Biochemist: The nanobody covers a lysine-rich surface of the ribonuclease P protein component from a Rickettsiales bacterium, spanning strands, a helix, loops and the C-terminal tail.

The target sequence is: MMIGHFATLKKRQNFLDIRRNGFSINCNKLVFNIKKNCSESGILKYGITVSKKIGNAVKRNYIKRLIRAVILSNKKNLPIGYSIEIISKKNFKPQYKEFQNDFDFFKKKLVNRKWKVKT

The starting nanobody is: QVQLQESGGGLVQAGGSLRLSCAASGSIFSILVMGWYRQAPGKEREQVAGILSSDFTLYADSVKGRFTISRDNDTVYLQMNSLKPEDTAVYYCAALELAEGSGDKVDVYWGQGTQVTVSS

Co-folded model of the target and the binder:
Amino acid sequence: MMIGHFATLKKRQNFLDIRRNGFSINCNKLVFNIKKNCSESGILKYGITVSKKIGNAVKRNYIKRLIRAVILSNKKNLPIGYSIEIISKKNFKPQYKEFQNDFDFFKKKLVNRKWKVKT
Amino acid sequence: QVQLQESGGGLVQAGGSLRLSCAASGSIFSILVMGWYRQAPGKEREQVAGILSSDFTLYADSVKGRFTISRDNDTVYLQMNSLKPEDTAVYYCAALELAEGSGDKVDVYWGQGTQVTVSS
Repeated sequence: MMIGHFATLKKRQNFLDIRRNGFSINCNKLVFNIKKNCSESGILKYGITVSKKIGNAVKRNYIKRLIRAVILSNKKNLPIGYSIEIISKKNFKPQYKEFQNDFDFFKKKLVNRKWKVKT
Repeated sequence: QVQLQESGGGLVQAGGSLRLSCAASGSIFSILVMGWYRQAPGKEREQVAGILSSDFTLYADSVKGRFTISRDNDTVYLQMNSLKPEDTAVYYCAALELAEGSGDKVDVYWGQGTQVTVSS
């Protein structure tokens, strides 16, 4: 347990819950769905979704590796206590820099956003 | 329900410093965003600084280099250095949590506000 701040989403129902019931931020190459963890406030949980329609297994795994690398480089700057699904869009050449730009946009949207209020 | 209590405001001469504090209670889990907003008479409330449940921070351009936001669990701080008369305002603590359910809805909680007055 070197770093107990990050865990991956394991079950499909967890991915679907976040997608259906979470808050969505649409970026250039990625979509972020985010939802509060029910019981694990000190942990960021994440899952990466790359549709089979995007390409073969080699391409999909490459995209997943790039996104994972960006997650790790941002670990101090992502919202702990939350679960995030990161969905890759289609029809682009995957590049680390563009994924990093989307992560930066996502974080800024969370902090500097006029939120719709529900009371 | 999250409840916020600000402290630390007051009167200070230009060039001086103040440290604002805001304690949140009533939250079982980490609050997604905490931050400081300010409102001068006759003006709209504006974001001064925000901080995620992690170390990510964002500042208004007008306060960069002078103000520092920090967070210890559910307590947020604003260190204000090199204060100017234009910083005079009521400062509000805010906490934002994602609402239960679907969509882009959030719960936003505001403190009562604390007056900061910077004299020349």

Structural biologist: All the structures and outcomes here are computed, with no experimental check. Numbering runs sequentially along each chain rather than by an antibody scheme. Each variant mutates the running best, initially the starting nanobody, and is compared with it.

Biochemist: What does D107S do in CDR3?

Structural biologist: The binder's Asp107 only grazes target Lys118. Predicted binding is unchanged, so we keep the starting design. Serine finds no steady partner, and the charge seems dispensable.

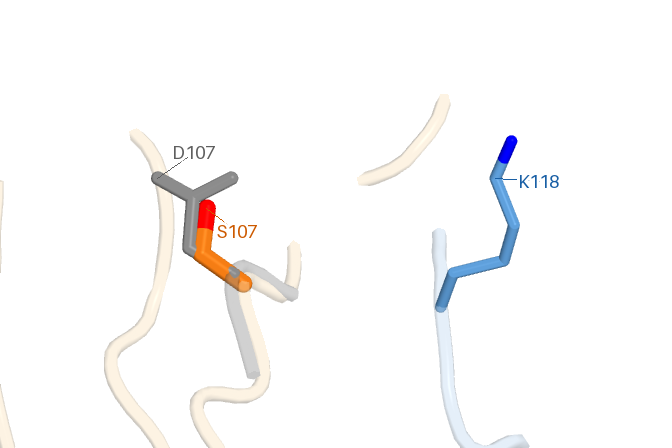
D107S beside target Lys118, with the old side chain gray, the new one orange and target residues blue. The close-ups each come from a single predicted structure, whose polar contacts are dashed; the text follows the consensus of the predictions, so the two can differ.

Biochemist: And D104Y, in the same loop?

Structural biologist: The binder's Asp104 forms a salt bridge with target Lys116. The mutation is predicted to be neutral and is not kept. Tyrosine merely brushes the target from Arg20 to Phe23. The bridge may be too exposed to water to matter much.

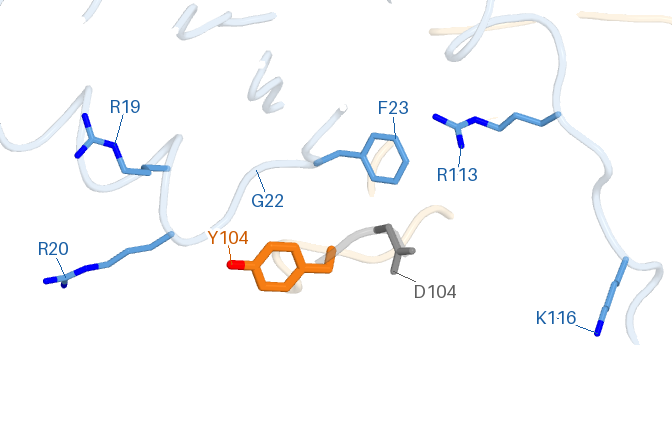
D104Y with target Arg19, Arg20, Phe23, Arg113 and Lys116.

Biochemist: What about S27E in CDR1?

Structural biologist: Ser27 sits at the fringe of target Lys36. The variant is level by the score and is set aside. Glutamate makes no lasting contact, suggesting that an acid gains little just by being near a lysine.

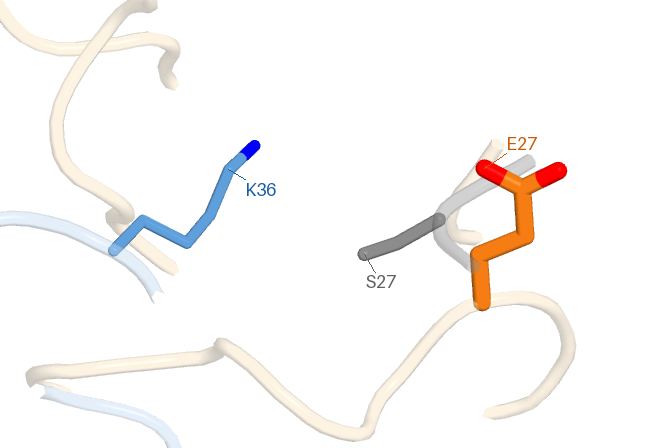
S27E near target Lys36.

Biochemist: How does S30D fare?

Structural biologist: Ser30, also in CDR1, hydrogen-bonds to the backbone of target Ser41. Predicted binding is unchanged, and the running best stands. Aspartate forms a salt bridge with target Lys36 and a backbone hydrogen bond to Tyr82, but the binder's Phe29 leaves Lys36 and Cys38. The gains and losses may cancel.

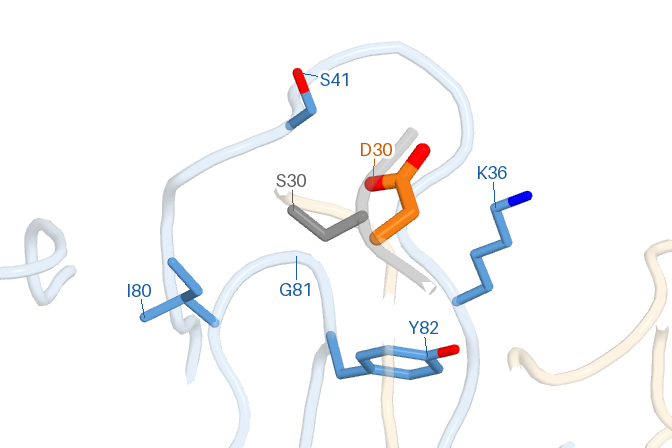
S30D with target Lys36, Ser41 and Tyr82.

Biochemist: What happens with S54A in CDR2?

Structural biologist: Ser54 rests against target Asn77 and hydrogen-bonds to the backbone of Asn77 and Leu78. The predicted effect is negative, so the mutation is dropped. No reliable pose emerges, leaving the cause uncertain. Alanine may take up room without offering a hydroxyl in return.

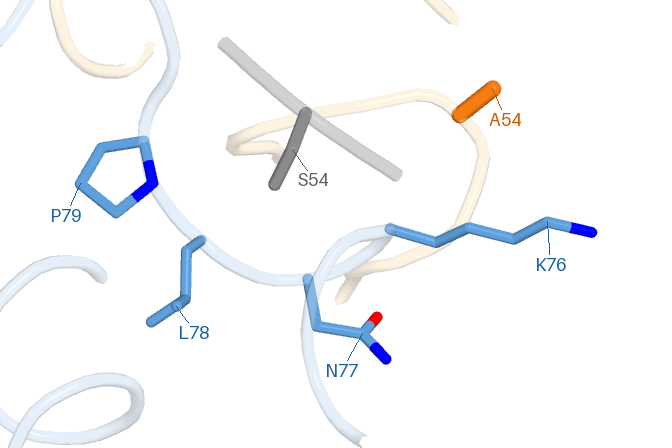
S54A laid onto the earlier design's pose, with target Lys76, Asn77, Leu78 and Pro79.

Biochemist: And L98T in CDR3?

Structural biologist: Leu98 lies on a hydrophobic patch formed by target Phe23, Ile34 and Tyr82. The mutation is predicted to diminish binding and is discarded. This complex cannot be placed with confidence either, but short, polar threonine would plausibly cover that patch poorly.

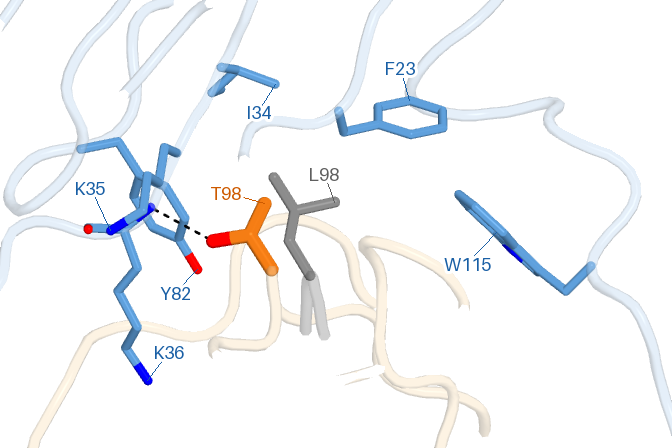
L98T with target Phe23, Ile34, Tyr82 and Trp115.

Biochemist: What does L32I do in CDR1?

Structural biologist: Leu32 nestles against target Pro79 and Tyr82, and its backbone hydrogen-bonds to Tyr82. The variant is inferior by the score, so leucine stays. Isoleucine touches both residues and Leu110 too, but the hydrogen bond disappears. Branching next to the backbone may disturb that geometry.

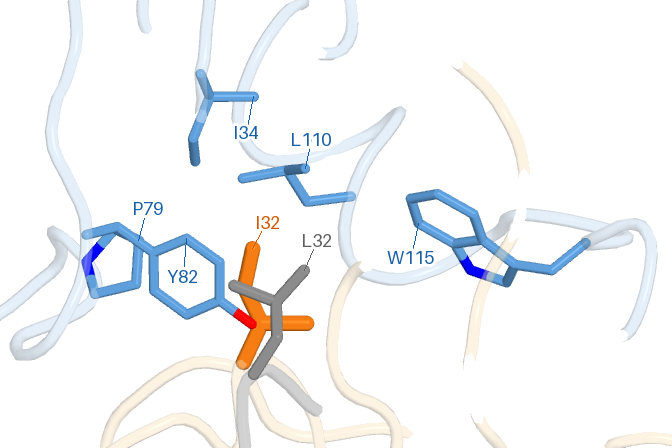
L32I with target Pro79, Tyr82 and Leu110.

Biochemist: How about F56L in CDR2?

Structural biologist: Phe56 lies across target Asn77, Lys107, Lys108 and Val111. The mutation is predicted to be neutral and is not adopted. Leucine retains only the lysines, so covering their nonpolar stems may suffice, with no need for a ring.

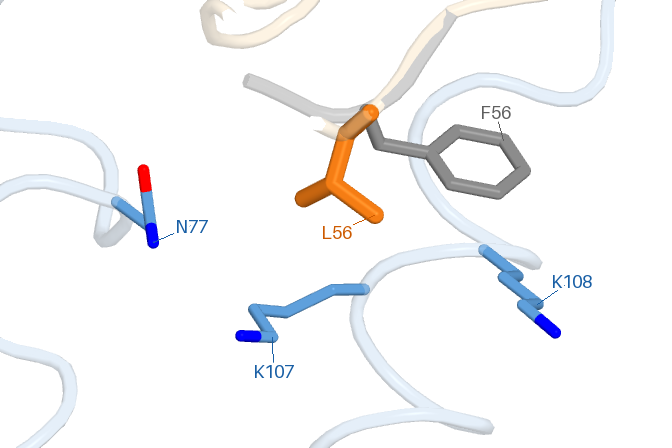
F56L, with the old binder laid onto the new pose, beside target Asn77, Lys107 and Lys108.

Biochemist: And L96T in CDR3?

Structural biologist: Leu96 leans on target Trp115. Predicted binding is unchanged, as is the running best. Threonine still reaches the tryptophan, so this contact appears to tolerate a smaller side chain.

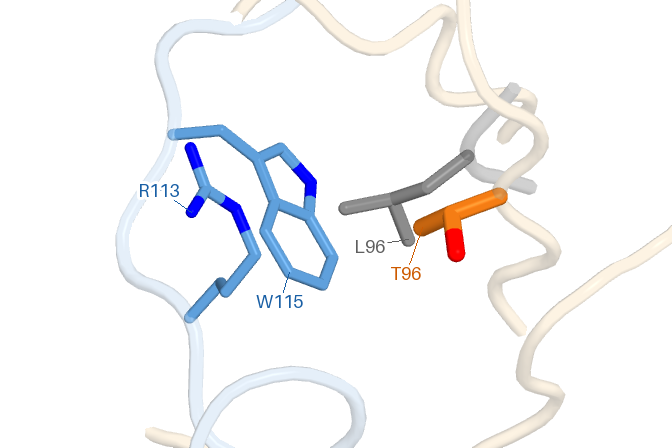
L96T with target Arg113 and Trp115.

Biochemist: What comes of L52M in CDR2?

Structural biologist: Leu52 meets the target helix at Lys107, Leu110 and Val111. The variant ties by the score, and leucine remains. Methionine preserves those contacts and adds Pro79. A long, flexible hydrophobic chain seems to do the same job.

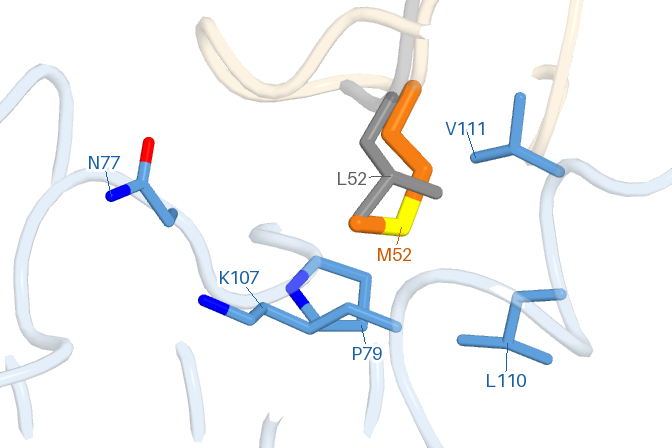
L52M with target Pro79, Lys107, Leu110 and Val111.

Biochemist: What about S54G?

Structural biologist: This removes the serine side chain that sits against target Asn77 and bonds to the backbone there. It is predicted to boost binding, and the variant becomes the running best. Glycine barely meets target Lys76 and Asn77. Meanwhile the binder's Ser30 gains target Lys36 and Tyr82, and Leu32 gains Leu110, though similar shifts occur in neutral variants. Given alanine's result, I infer that glycine's extra room or backbone freedom outweighs the lost hydrogen bonds.

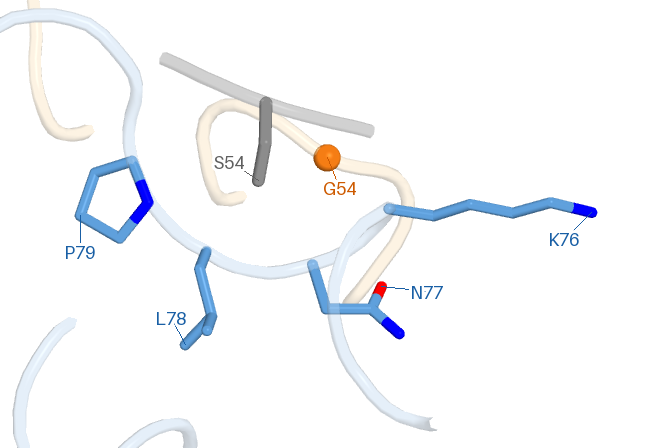
S54G with target Lys76, Asn77, Leu78 and Pro79.

Biochemist: With Gly54 in place, what does F29D do?

Structural biologist: Phe29 in CDR1 now rests on target Ser41. The predicted effect is neutral, so the mutation is left out. Aspartate keeps that contact and adds a hydrogen bond, perhaps an even trade for the ring at this polar loop.

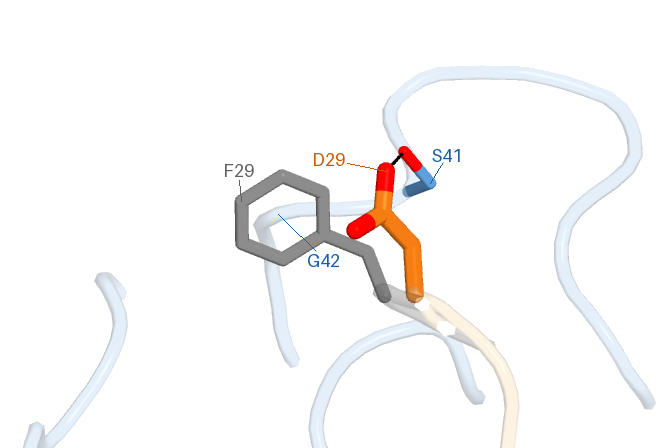
F29D with target Ser41 and Gly42.

Biochemist: And L58S in CDR2?

Structural biologist: Leu58 contacts target Lys108, Val111 and Asn112. Predicted binding is improved, and Ser58 joins Gly54 in the running best. Serine still touches Val111 and hydrogen-bonds to Asn112, while the binder's Gly54 gains a backbone hydrogen bond to target Asn77. A small polar residue probably suits this partly polar end of the helix.

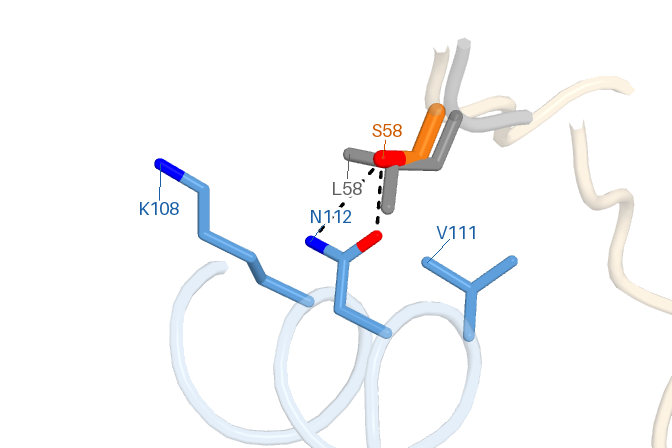
L58S with target Lys108, Val111 and Asn112.

Biochemist: How does V33I fare in CDR1?

Structural biologist: Val33 sits against target Val111. The variant is superior by the score, so Ile33 is carried forward too. Isoleucine only skims target Leu110, Val111 and Trp115, so its own contacts don't explain the gain. Elsewhere, the binder's Phe56 reaches target Asp104 and Glu100 makes a backbone hydrogen bond to target Lys118, while CDR2 loses hydrogen bonds to target Lys76 and Leu78. The effect may be indirect.

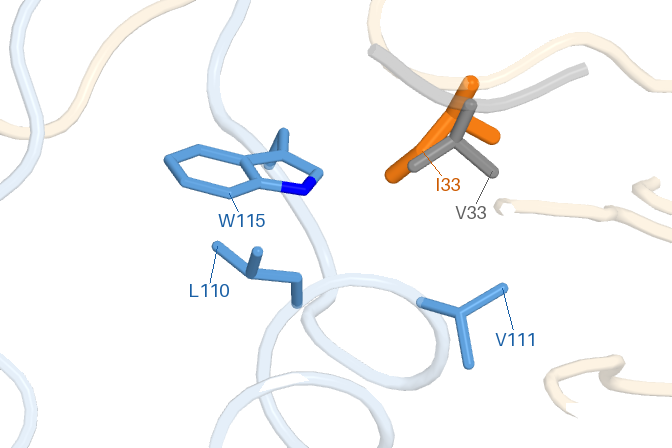
V33I with target Leu110, Val111 and Trp115.

Biochemist: What does L98Y do?

Structural biologist: Leu98 now fits against target Ile34, Tyr82 and Trp115, with a backbone hydrogen bond to Tyr82. The mutation is predicted to be strongly deleterious and is rejected. Tyrosine keeps its hold on Tyr82 and reaches Phe23, Leu110 and Arg113, but gives up Ile34 and Trp115. Taken with threonine, this suggests a site that needs a medium-sized, fully nonpolar side chain.

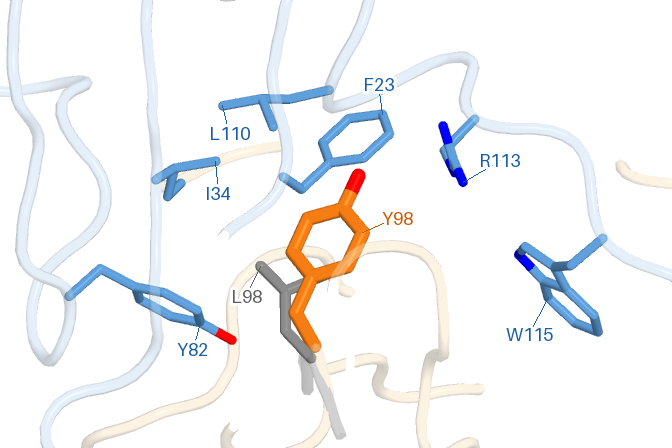
L98Y with target Phe23, Ile34, Tyr82, Leu110, Arg113 and Trp115.

Biochemist: And L52V?

Structural biologist: In the running best, Leu52 touches target Lys107 and Val111. Predicted binding is greatly reduced, so leucine stays. Valine keeps both and adds Leu110, so the contacts alone don't account for the drop. Since methionine is tolerated, valine may be too short, or its branching may strain CDR2.

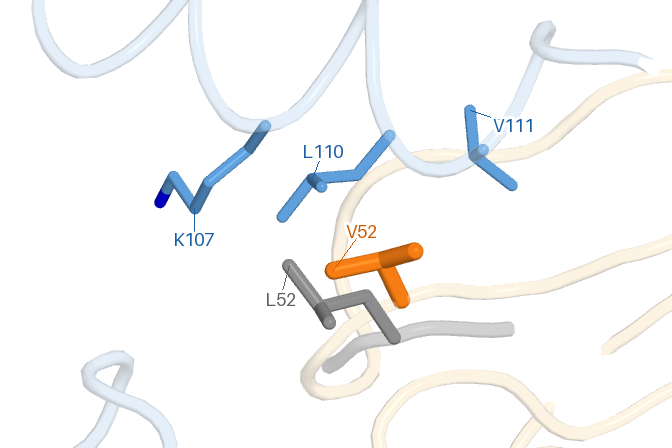
L52V with target Lys107, Leu110 and Val111.

Biochemist: What about G103Y in CDR3?

Structural biologist: Gly103 makes only glancing contact with target Asn21, Gly22, Phe23 and Trp115. The mutation is predicted to be neutral and is not retained. Tyrosine settles against Asn21, where a ring probably buries little hydrophobic surface.

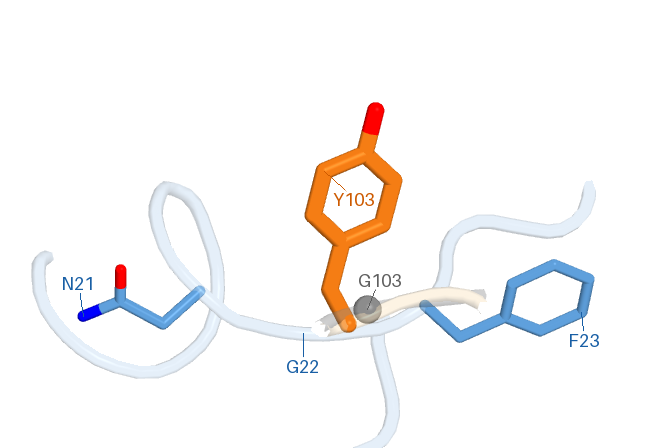
G103Y with target Asn21, Gly22 and Phe23.

Biochemist: Which design is best overall?

Structural biologist: The one carrying V33I, S54G and L58S. It is far superior to the start by the score, and its interface is predicted with confidence.

Its sequence is: QVQLQESGGGLVQAGGSLRLSCAASGSIFSILIMGWYRQAPGKEREQVAGILSGDFTSYADSVKGRFTISRDNDTVYLQMNSLKPEDTAVYYCAALELAEGSGDKVDVYWGQGTQVTVSS

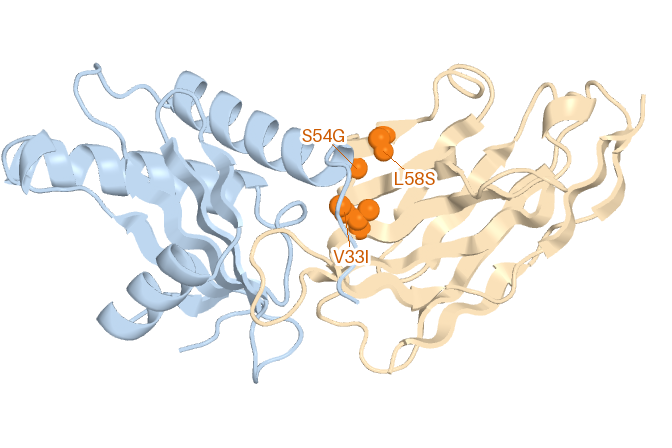
The final complex, with the target pale blue, the binder pale orange and side chains that differ from the start as orange spheres.

Biochemist: So what does this target want from a binder?

Structural biologist: The predictions favor a hydrophobic center of well-matched shapes. The binder's Leu32 covers target Pro79, Tyr82 and Leu110, and its Leu98 covers Ile34, Tyr82 and Trp115. Position 52 needs leucine or methionine against target Lys107 and Val111, while position 56 accepts phenylalanine or leucine over the lysine stems. Around these, the binder's Glu97 pairs with target Lys36 and its Val106 bonds backbone to backbone with the target's tail, though no variant tests either.

They also favor glycine at binder position 54, serine at 58 and isoleucine at 33, although none makes steady contacts in the final model. Extra acids or tyrosines at the rim bring no predicted gain. The substitutions to avoid are isoleucine at 32, valine at 52, alanine at 54, and threonine or tyrosine at 98.